# A helical minibinder against 5-hydroxyisourate hydrolase

The starting design is a 75-residue minibinder that lays two helices against 5-hydroxyisourate hydrolase from Pseudomonadota. All structures here are computed, and every change in binding is a prediction rather than a measurement.

Target sequence: MAGLTVHVLDIMNGIPGGGMRIDFLRLDGTDKFHLKTLFTNAEGRTDEPVLTSSDMMSGTFELMFHVKDYFRRGGTDATFFELVPVRFKIVSTHVHHHVPLVVAPWGYQSYMGT

Starting binder: HVSARTRRRLVRVVRAFADFFPERVDPEAYRDMLAAARNGDEAALERVLERHPGDGLIRFLYAVLRRLLEAGRRQ

Structure prediction before any mutation:
Amino acid sequence: MAGLTVHVLDIMNGIPGGGMRIDFLRLDGTDKFHLKTLFTNAEGRTDEPVLTSSDMMSGTFELMFHVKDYFRRGGTDATFFELVPVRFKIVSTHVHHHVPLVVAPWGYQSYMGT
Amino acid sequence: HVSARTRRRLVRVVRAFADFFPERVDPEAYRDMLAAARNGDEAALERVLERHPGDGLIRFLYAVLRRLLEAGRRQ
Repeated sequence: MAGLTVHVLDIMNGIPGGGMRIDFLRLDGTDKFHLKTLFTNAEGRTDEPVLTSSDMMSGTFELMFHVKDYFRRGGTDATFFELVPVRFKIVSTHVHHHVPLVVAPWGYQSYMGT
Repeated sequence: HVSARTRRRLVRVVRAFADFFPERVDPEAYRDMLAAARNGDEAALERVLERHPGDGLIRFLYAVLRRLLEAGRRQ
């Protein structure tokens, strides 16, 4: 089923990154338009897709992961990163788009999955 | 020497990392990282990185494990 989904791994602790705030924005030139805010669940995913198959749209988007607040709630003091942006383009609305984030206070990795 | 608590943390991290990137972590590198983590063996972790010089995932995992080892030594 087509849609836009996310998954967060807290690699420092080896657990899902649950309770992390994610802002989802659409970009148009230099302008950013906030579409929604979600929080990851206990599995490091969102309970609903960021976009369902029926809501898929083409364009340039950004997911803004609130990593500093996540680590502070878990007892880790201030980290190098405040926010982690992942910016991507959706061209085909019929293809599933998966955006994973592996994150530590000092480093992260992401890639486009399906 | 590395405490049992720290070794268990390293193993948990290696397993979680590989599960998060299905079929993207080199199976030999994963096996060797897991063995090194079980022993808390920093030199063995470094050798895995050296044997996989172009593997950005292994480099990232090594960087994480090294920091956890360093943190465990301060305890």

The binder's helix 1 runs along the target from Met12 and Asn13, past Ile11 and Leu9, to Val102 and Tyr111. Helix 4 lies alongside, covering the target's Ile11, Val102 and the stretch from Trp106 to Gln109. Each variant is built on the best design so far, called the reference, and compared with it. Replacements are always in the binder.

## The two helices and the loop after helix 1

The first variant combines Arg12Glu and Phe60Arg. Arg12, in helix 1, hydrogen-bonds to the backbone of the target's Asn13, while Phe60, in helix 4, lies against its Ile11, Val102 and Gly107 through Gln109. The pair is predicted to destabilize the complex severely, and the binder can no longer be placed reliably. Putting a charge on a largely nonpolar patch is a plausible cause, but the charge reversal at position 12 may also contribute.

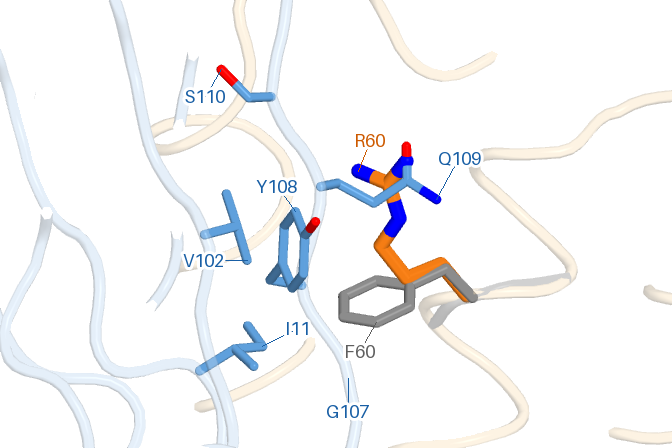
Phe60Arg, laid onto the earlier design's pose near the target's Ile11, Val102 and Gly107 through Ser110, with the old side chain gray, the new one orange and the target blue. Dashes in these pictures mark polar contacts in a single prediction; the discussion ignores those that don't recur across predictions.

Pro22Gly alters a loop residue just past helix 1 that makes no lasting contact with the target. It is predicted to be harmless but brings no gain, so it is not kept. Glycine also stays clear of the target, and the binder's Phe17 slips off the target's Val102 at no evident cost.

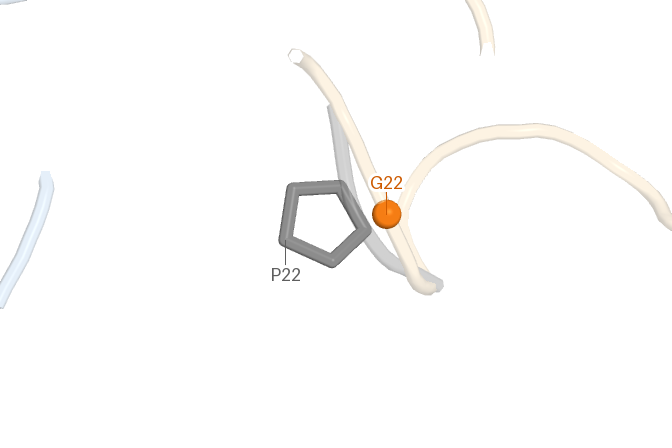
Pro22Gly, with no target residue near enough to draw.

Val13Ile enlarges a helix 1 side chain that rests on the target's Ile11. The variant ranks about level with the reference, and valine stays. Isoleucine meets the same residue, so its extra carbon seems to add little.

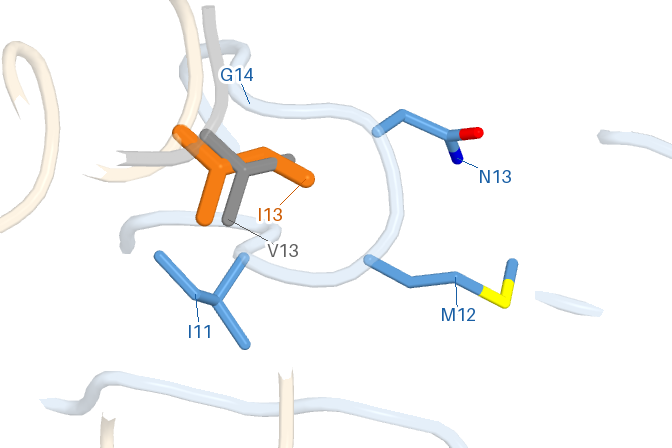
Val13Ile beside the target's Ile11, Met12, Asn13 and Gly14.

Arg24Leu and Arg67Ile come together. Arg24, in the loop, leans on the target's Tyr111, and Arg67, in helix 4, on its Trp106. This variant ranks lower, although both new side chains keep those partners. Arginine can lay its flat, charged tip against an aromatic ring, which aliphatic residues cannot mimic, but either replacement could be responsible.

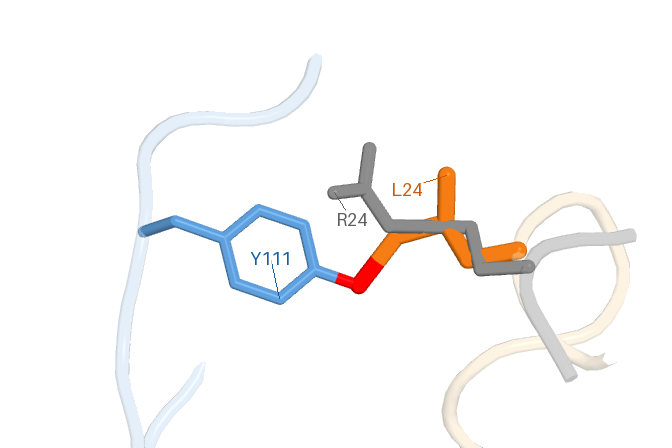
Arg24Leu next to the target's Tyr111.

Phe60Ile and Arg67Glu change both the ring over the target's Ile11 and Val102 and the arginine on its Trp106. Together they are predicted to diminish binding, and the binder's position becomes uncertain. A smaller side chain at 60 and a negative charge facing tryptophan are both reasonable suspects.

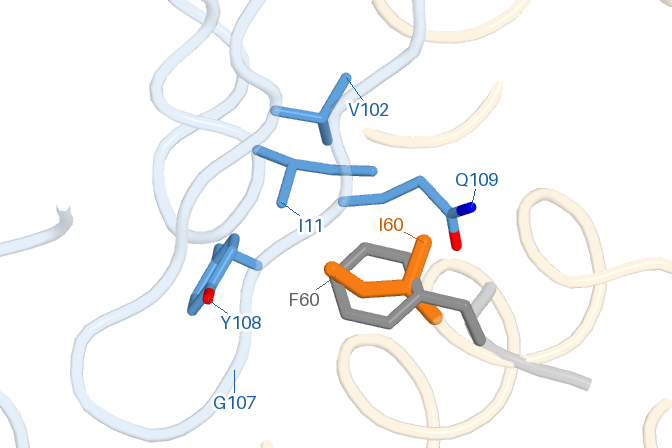
Phe60Ile among the target's Ile11, Val102, Gly107, Tyr108 and Gln109.

Arg24Ile, on its own, replaces the arginine lying against the target's Tyr111. Predicted binding is essentially unchanged, and the reference stands. Isoleucine keeps the contact, so the charge looks dispensable here. That hints that Arg67Ile caused the earlier loss alongside Arg24Leu, though leucine and isoleucine need not behave alike.

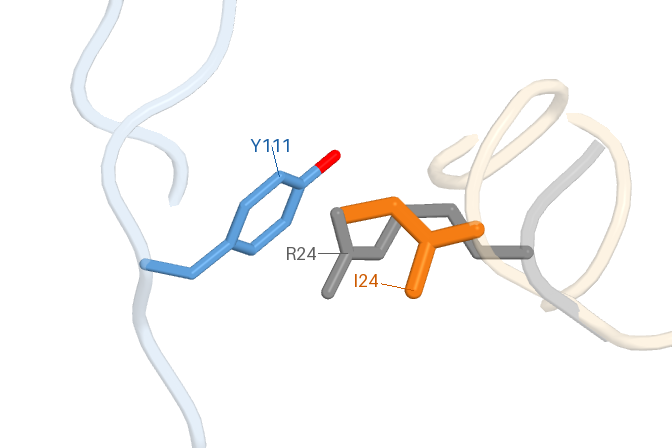
Arg24Ile next to the target's Tyr111.

## Around the target's Val102, Gln109 and Tyr111

The next variant pairs Phe17Tyr with Leu57Phe. Phe17, in helix 1, covers the target's Ile11 and Val102, while Leu57, in helix 4, only grazes its Gln109. The combination is predicted to boost binding and becomes the reference. Tyr17 keeps the old contacts and adds a hydrogen bond to Gln109, Phe57 settles against Gln109 and Tyr111, and the binder's Phe21 now reaches the target's Pro100. Both the hydroxyl and the fuller packing could help, and this variant cannot separate them.

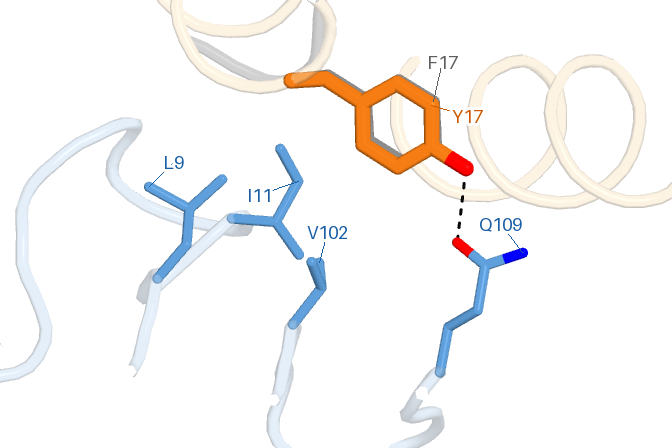
Phe17Tyr with the target's Leu9, Ile11, Val102 and Gln109.

Phe60Leu swaps the ring spanning the target's Ile11, Val102 and Gly107 through Gln109 for a smaller hydrophobe. The replacement is predicted to be harmful. Leucine holds Gly107 through Gln109 but misses Ile11 and Val102. Helix 1 loosens too: the binder's Arg9, Ala16 and Tyr17 lose contacts with the target's Met12, Leu9 and Val102, respectively. The broad ring may help seat both helices.

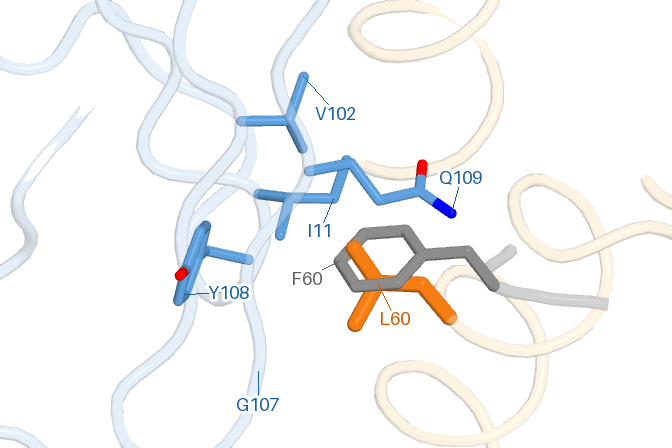
Phe60Leu facing the target's Ile11, Val102 and Gly107 through Gln109.

At the end of helix 1, Phe21Gln puts an amide in place of a ring touching the target's Pro100, Val102 and Tyr111. It is predicted to stabilize the complex greatly and is carried forward. Gln21 gives up Pro100 and Val102 but still lies against Tyr111, and it hydrogen-bonds to both that tyrosine and Gln109. The binder's Arg24 gains a bond to the target's Met112 backbone, while Ala16 leaves the target's Leu9. The likely lesson is that polar groups at this spot are better served by a hydrogen-bonding partner than by a nonpolar cover.

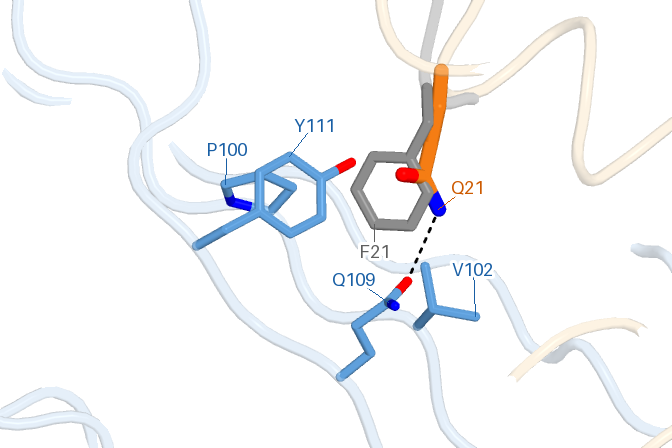
Phe21Gln near the target's Pro100, Val102, Gln109 and Tyr111.

Phe60Leu returns on this new reference, where the ring still touches the target's Ile11, Val102 and Gly107 through Gln109. The variant ranks lower. This time leucine reaches all the same residues, and the backbone of the binder's Gly56 gains a hydrogen bond to Gln109, though Arg9 again loses its bond to the target's Met12. The contacts alone explain little; leucine probably fills the space less snugly than a flat ring.

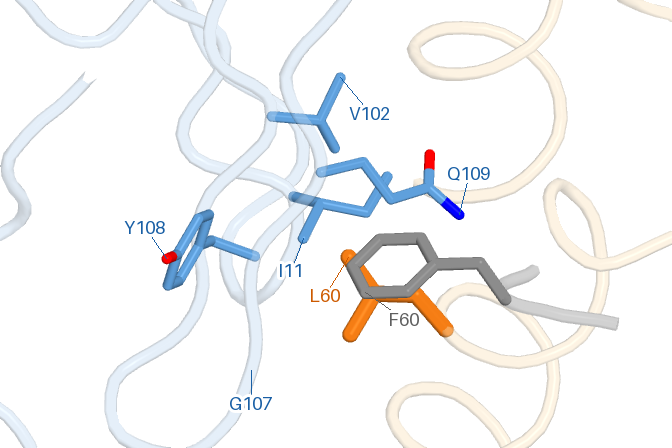
Phe60Leu in the Gln21 design, with the target's Ile11, Val102 and Gly107 through Gln109.

Phe20Tyr adds a hydroxyl to the helix 1 ring that sits on the target's strands at His7 through Leu9 and Pro100 through Val102. Predicted binding is sharply diminished. Tyrosine hydrogen-bonds to the backbone of His7 and Leu101, and the binder's Arg9 gains a bond to the target's Asn13, but packing against Val8 and Leu101 is lost. The hydroxyl may crowd a pocket that phenylalanine already fills, with the new bonds failing to repay the cost of burying it.

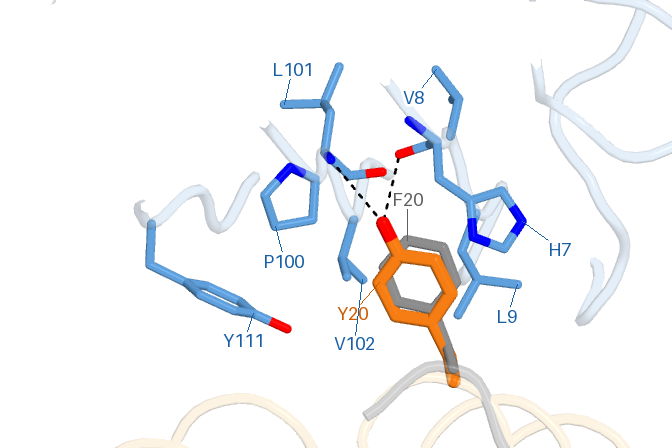
Phe20Tyr with the target's His7 through Leu9, Pro100 through Val102, and Tyr111.

Phe57Ile removes the helix 4 ring that rests on the target's Gln109 and Tyr111. This is predicted to destabilize the complex. Isoleucine merely brushes Gln109, much as the original leucine did. The binder's Arg9 gains a bond to the target's Asn13, but Gln21 and Arg24 lose theirs to Gln109 and Met112, and Phe60 leaves Val102. Phe57 thus appears to support its neighbors as well as making contacts of its own.

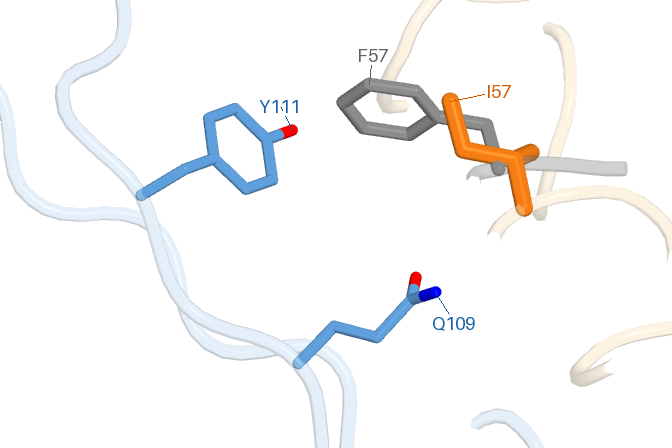
Phe57Ile beside the target's Gln109 and Tyr111.

## The loop and the contacts around the target's Ile11

Glu23Thr shortens a loop residue that hydrogen-bonds to the target's Thr114. The prediction is neutral, so glutamate remains. Threonine has no regular partner, and the bond from the binder's Gln21 to the target's Gln109 also disappears. Apparently neither bond is decisive by itself.

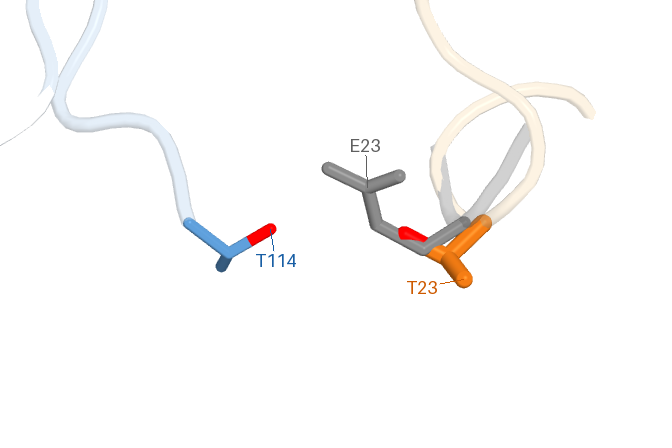
Glu23Thr near the target's Thr114.

Pro22Gly is tried again, with the proline still making no sustained contact. Here it is predicted to be helpful, and it joins the reference. Glycine does not engage the target either, so the contacts offer no explanation. A more flexible backbone may suit the neighboring Gln21, which was absent when this replacement made no difference.

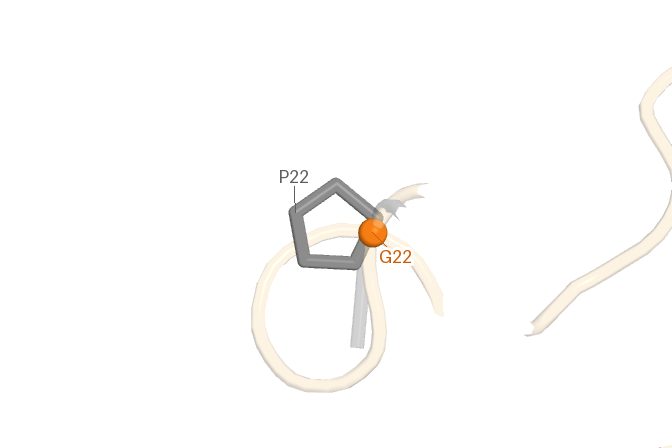
Pro22Gly in the Gln21 design, with no target residue within drawing range.

Arg9Gln is combined with Phe60Ser. Arg9, in helix 1, bonds to the backbone of the target's Met12, and Phe60 now covers its Val102 and Gly107 through Gln109. The variant ranks far lower. Gln9 preserves the backbone bond, whereas Ser60 trades all the ring's packing for a hydrogen bond to Gln109. The binder's Gln21 and Phe57 also lose contacts around Gln109 and Tyr111. Losing the ring is the likelier cause, given the leucine variants, though it is not isolated here.

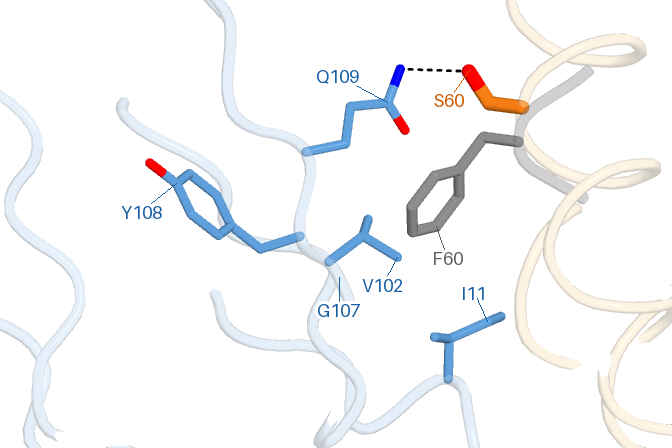
Phe60Ser with the target's Ile11, Val102 and Gly107 through Gln109.

Ala16Gly deletes a helix 1 methyl group that sits against the target's Gly14. It is predicted to diminish binding. Glycine only skims the target's Leu9 and Gly14, and although the binder's Tyr17 now reaches Leu9, Arg9 and Arg12 lose their bonds to the target's backbone. The methyl probably fills a small gap, and alanine also favors a helix more than glycine does.

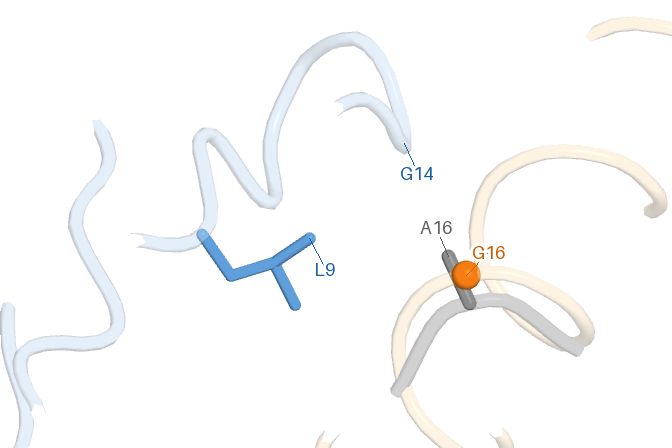
Ala16Gly opposite the target's Leu9 and Gly14.

Val13Leu lengthens the binder side chain resting on the target's Ile11. The variant ranks lower and is dropped. Leucine keeps that contact and also touches the target's Gly14, so lost contacts are not the explanation. Since isoleucine was tolerated in an earlier background, the site may prefer a side chain that branches close to the backbone.

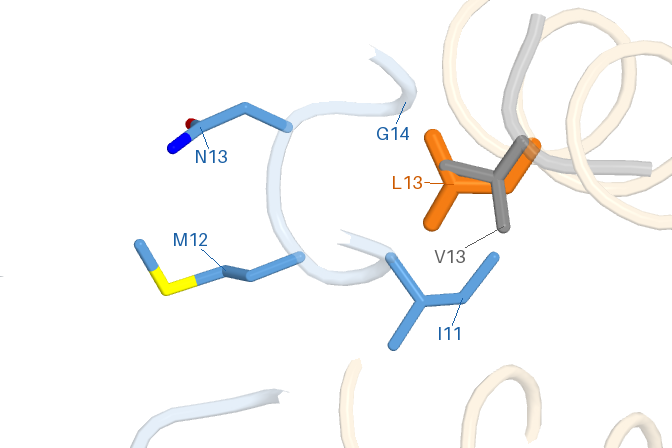
Val13Leu beside the target's Ile11, Met12, Asn13 and Gly14.

## The interface as a whole

The best design carries Phe17Tyr, Phe21Gln, Pro22Gly and Leu57Phe. It ranks far higher than the start, and its interface is predicted with confidence.

Final binder: HVSARTRRRLVRVVRAYADFQGERVDPEAYRDMLAAARNGDEAALERVLERHPGDGFIRFLYAVLRRLLEAGRRQ

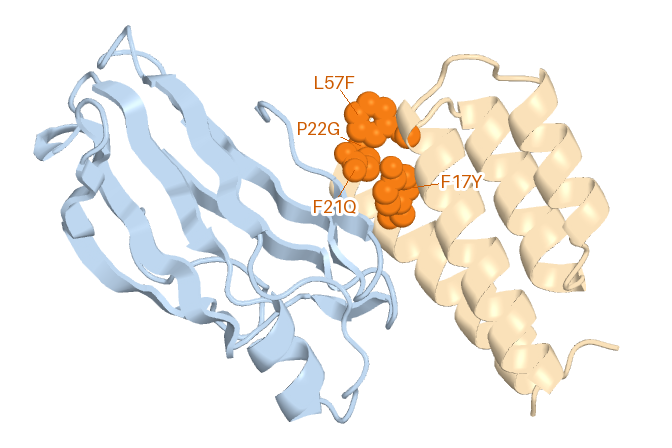
The final complex, with the target pale blue, the binder pale orange and the side chains that differ from the start as orange spheres.

The predictions favor two phenylalanines at the center of the binder's face: Phe20 on the target's strands around Leu9 and Pro100, and Phe60 over its Val102 and Gly107 through Gln109. Around the target's Gln109 and Tyr111, they favor glutamine at binder position 21 as a hydrogen-bonding partner and a ring at 57. Tyr17 adds another bond there, though it was never tested alone.

Near the target's Ile11 and Gly14, compact hydrophobes fare best in the models: valine or isoleucine at binder position 13 and alanine at 16. The binder's Arg9, Arg12 and Arg67 hold the edges, with their individual worth unresolved. Loop positions 23 and 24 tolerate some change, and glycine at 22 is favored in the design that has Gln21.

The predictions argue against a hydroxyl on the ring at 20, smaller or polar side chains at 60, isoleucine at 57, glycine at 16 and leucine at 13.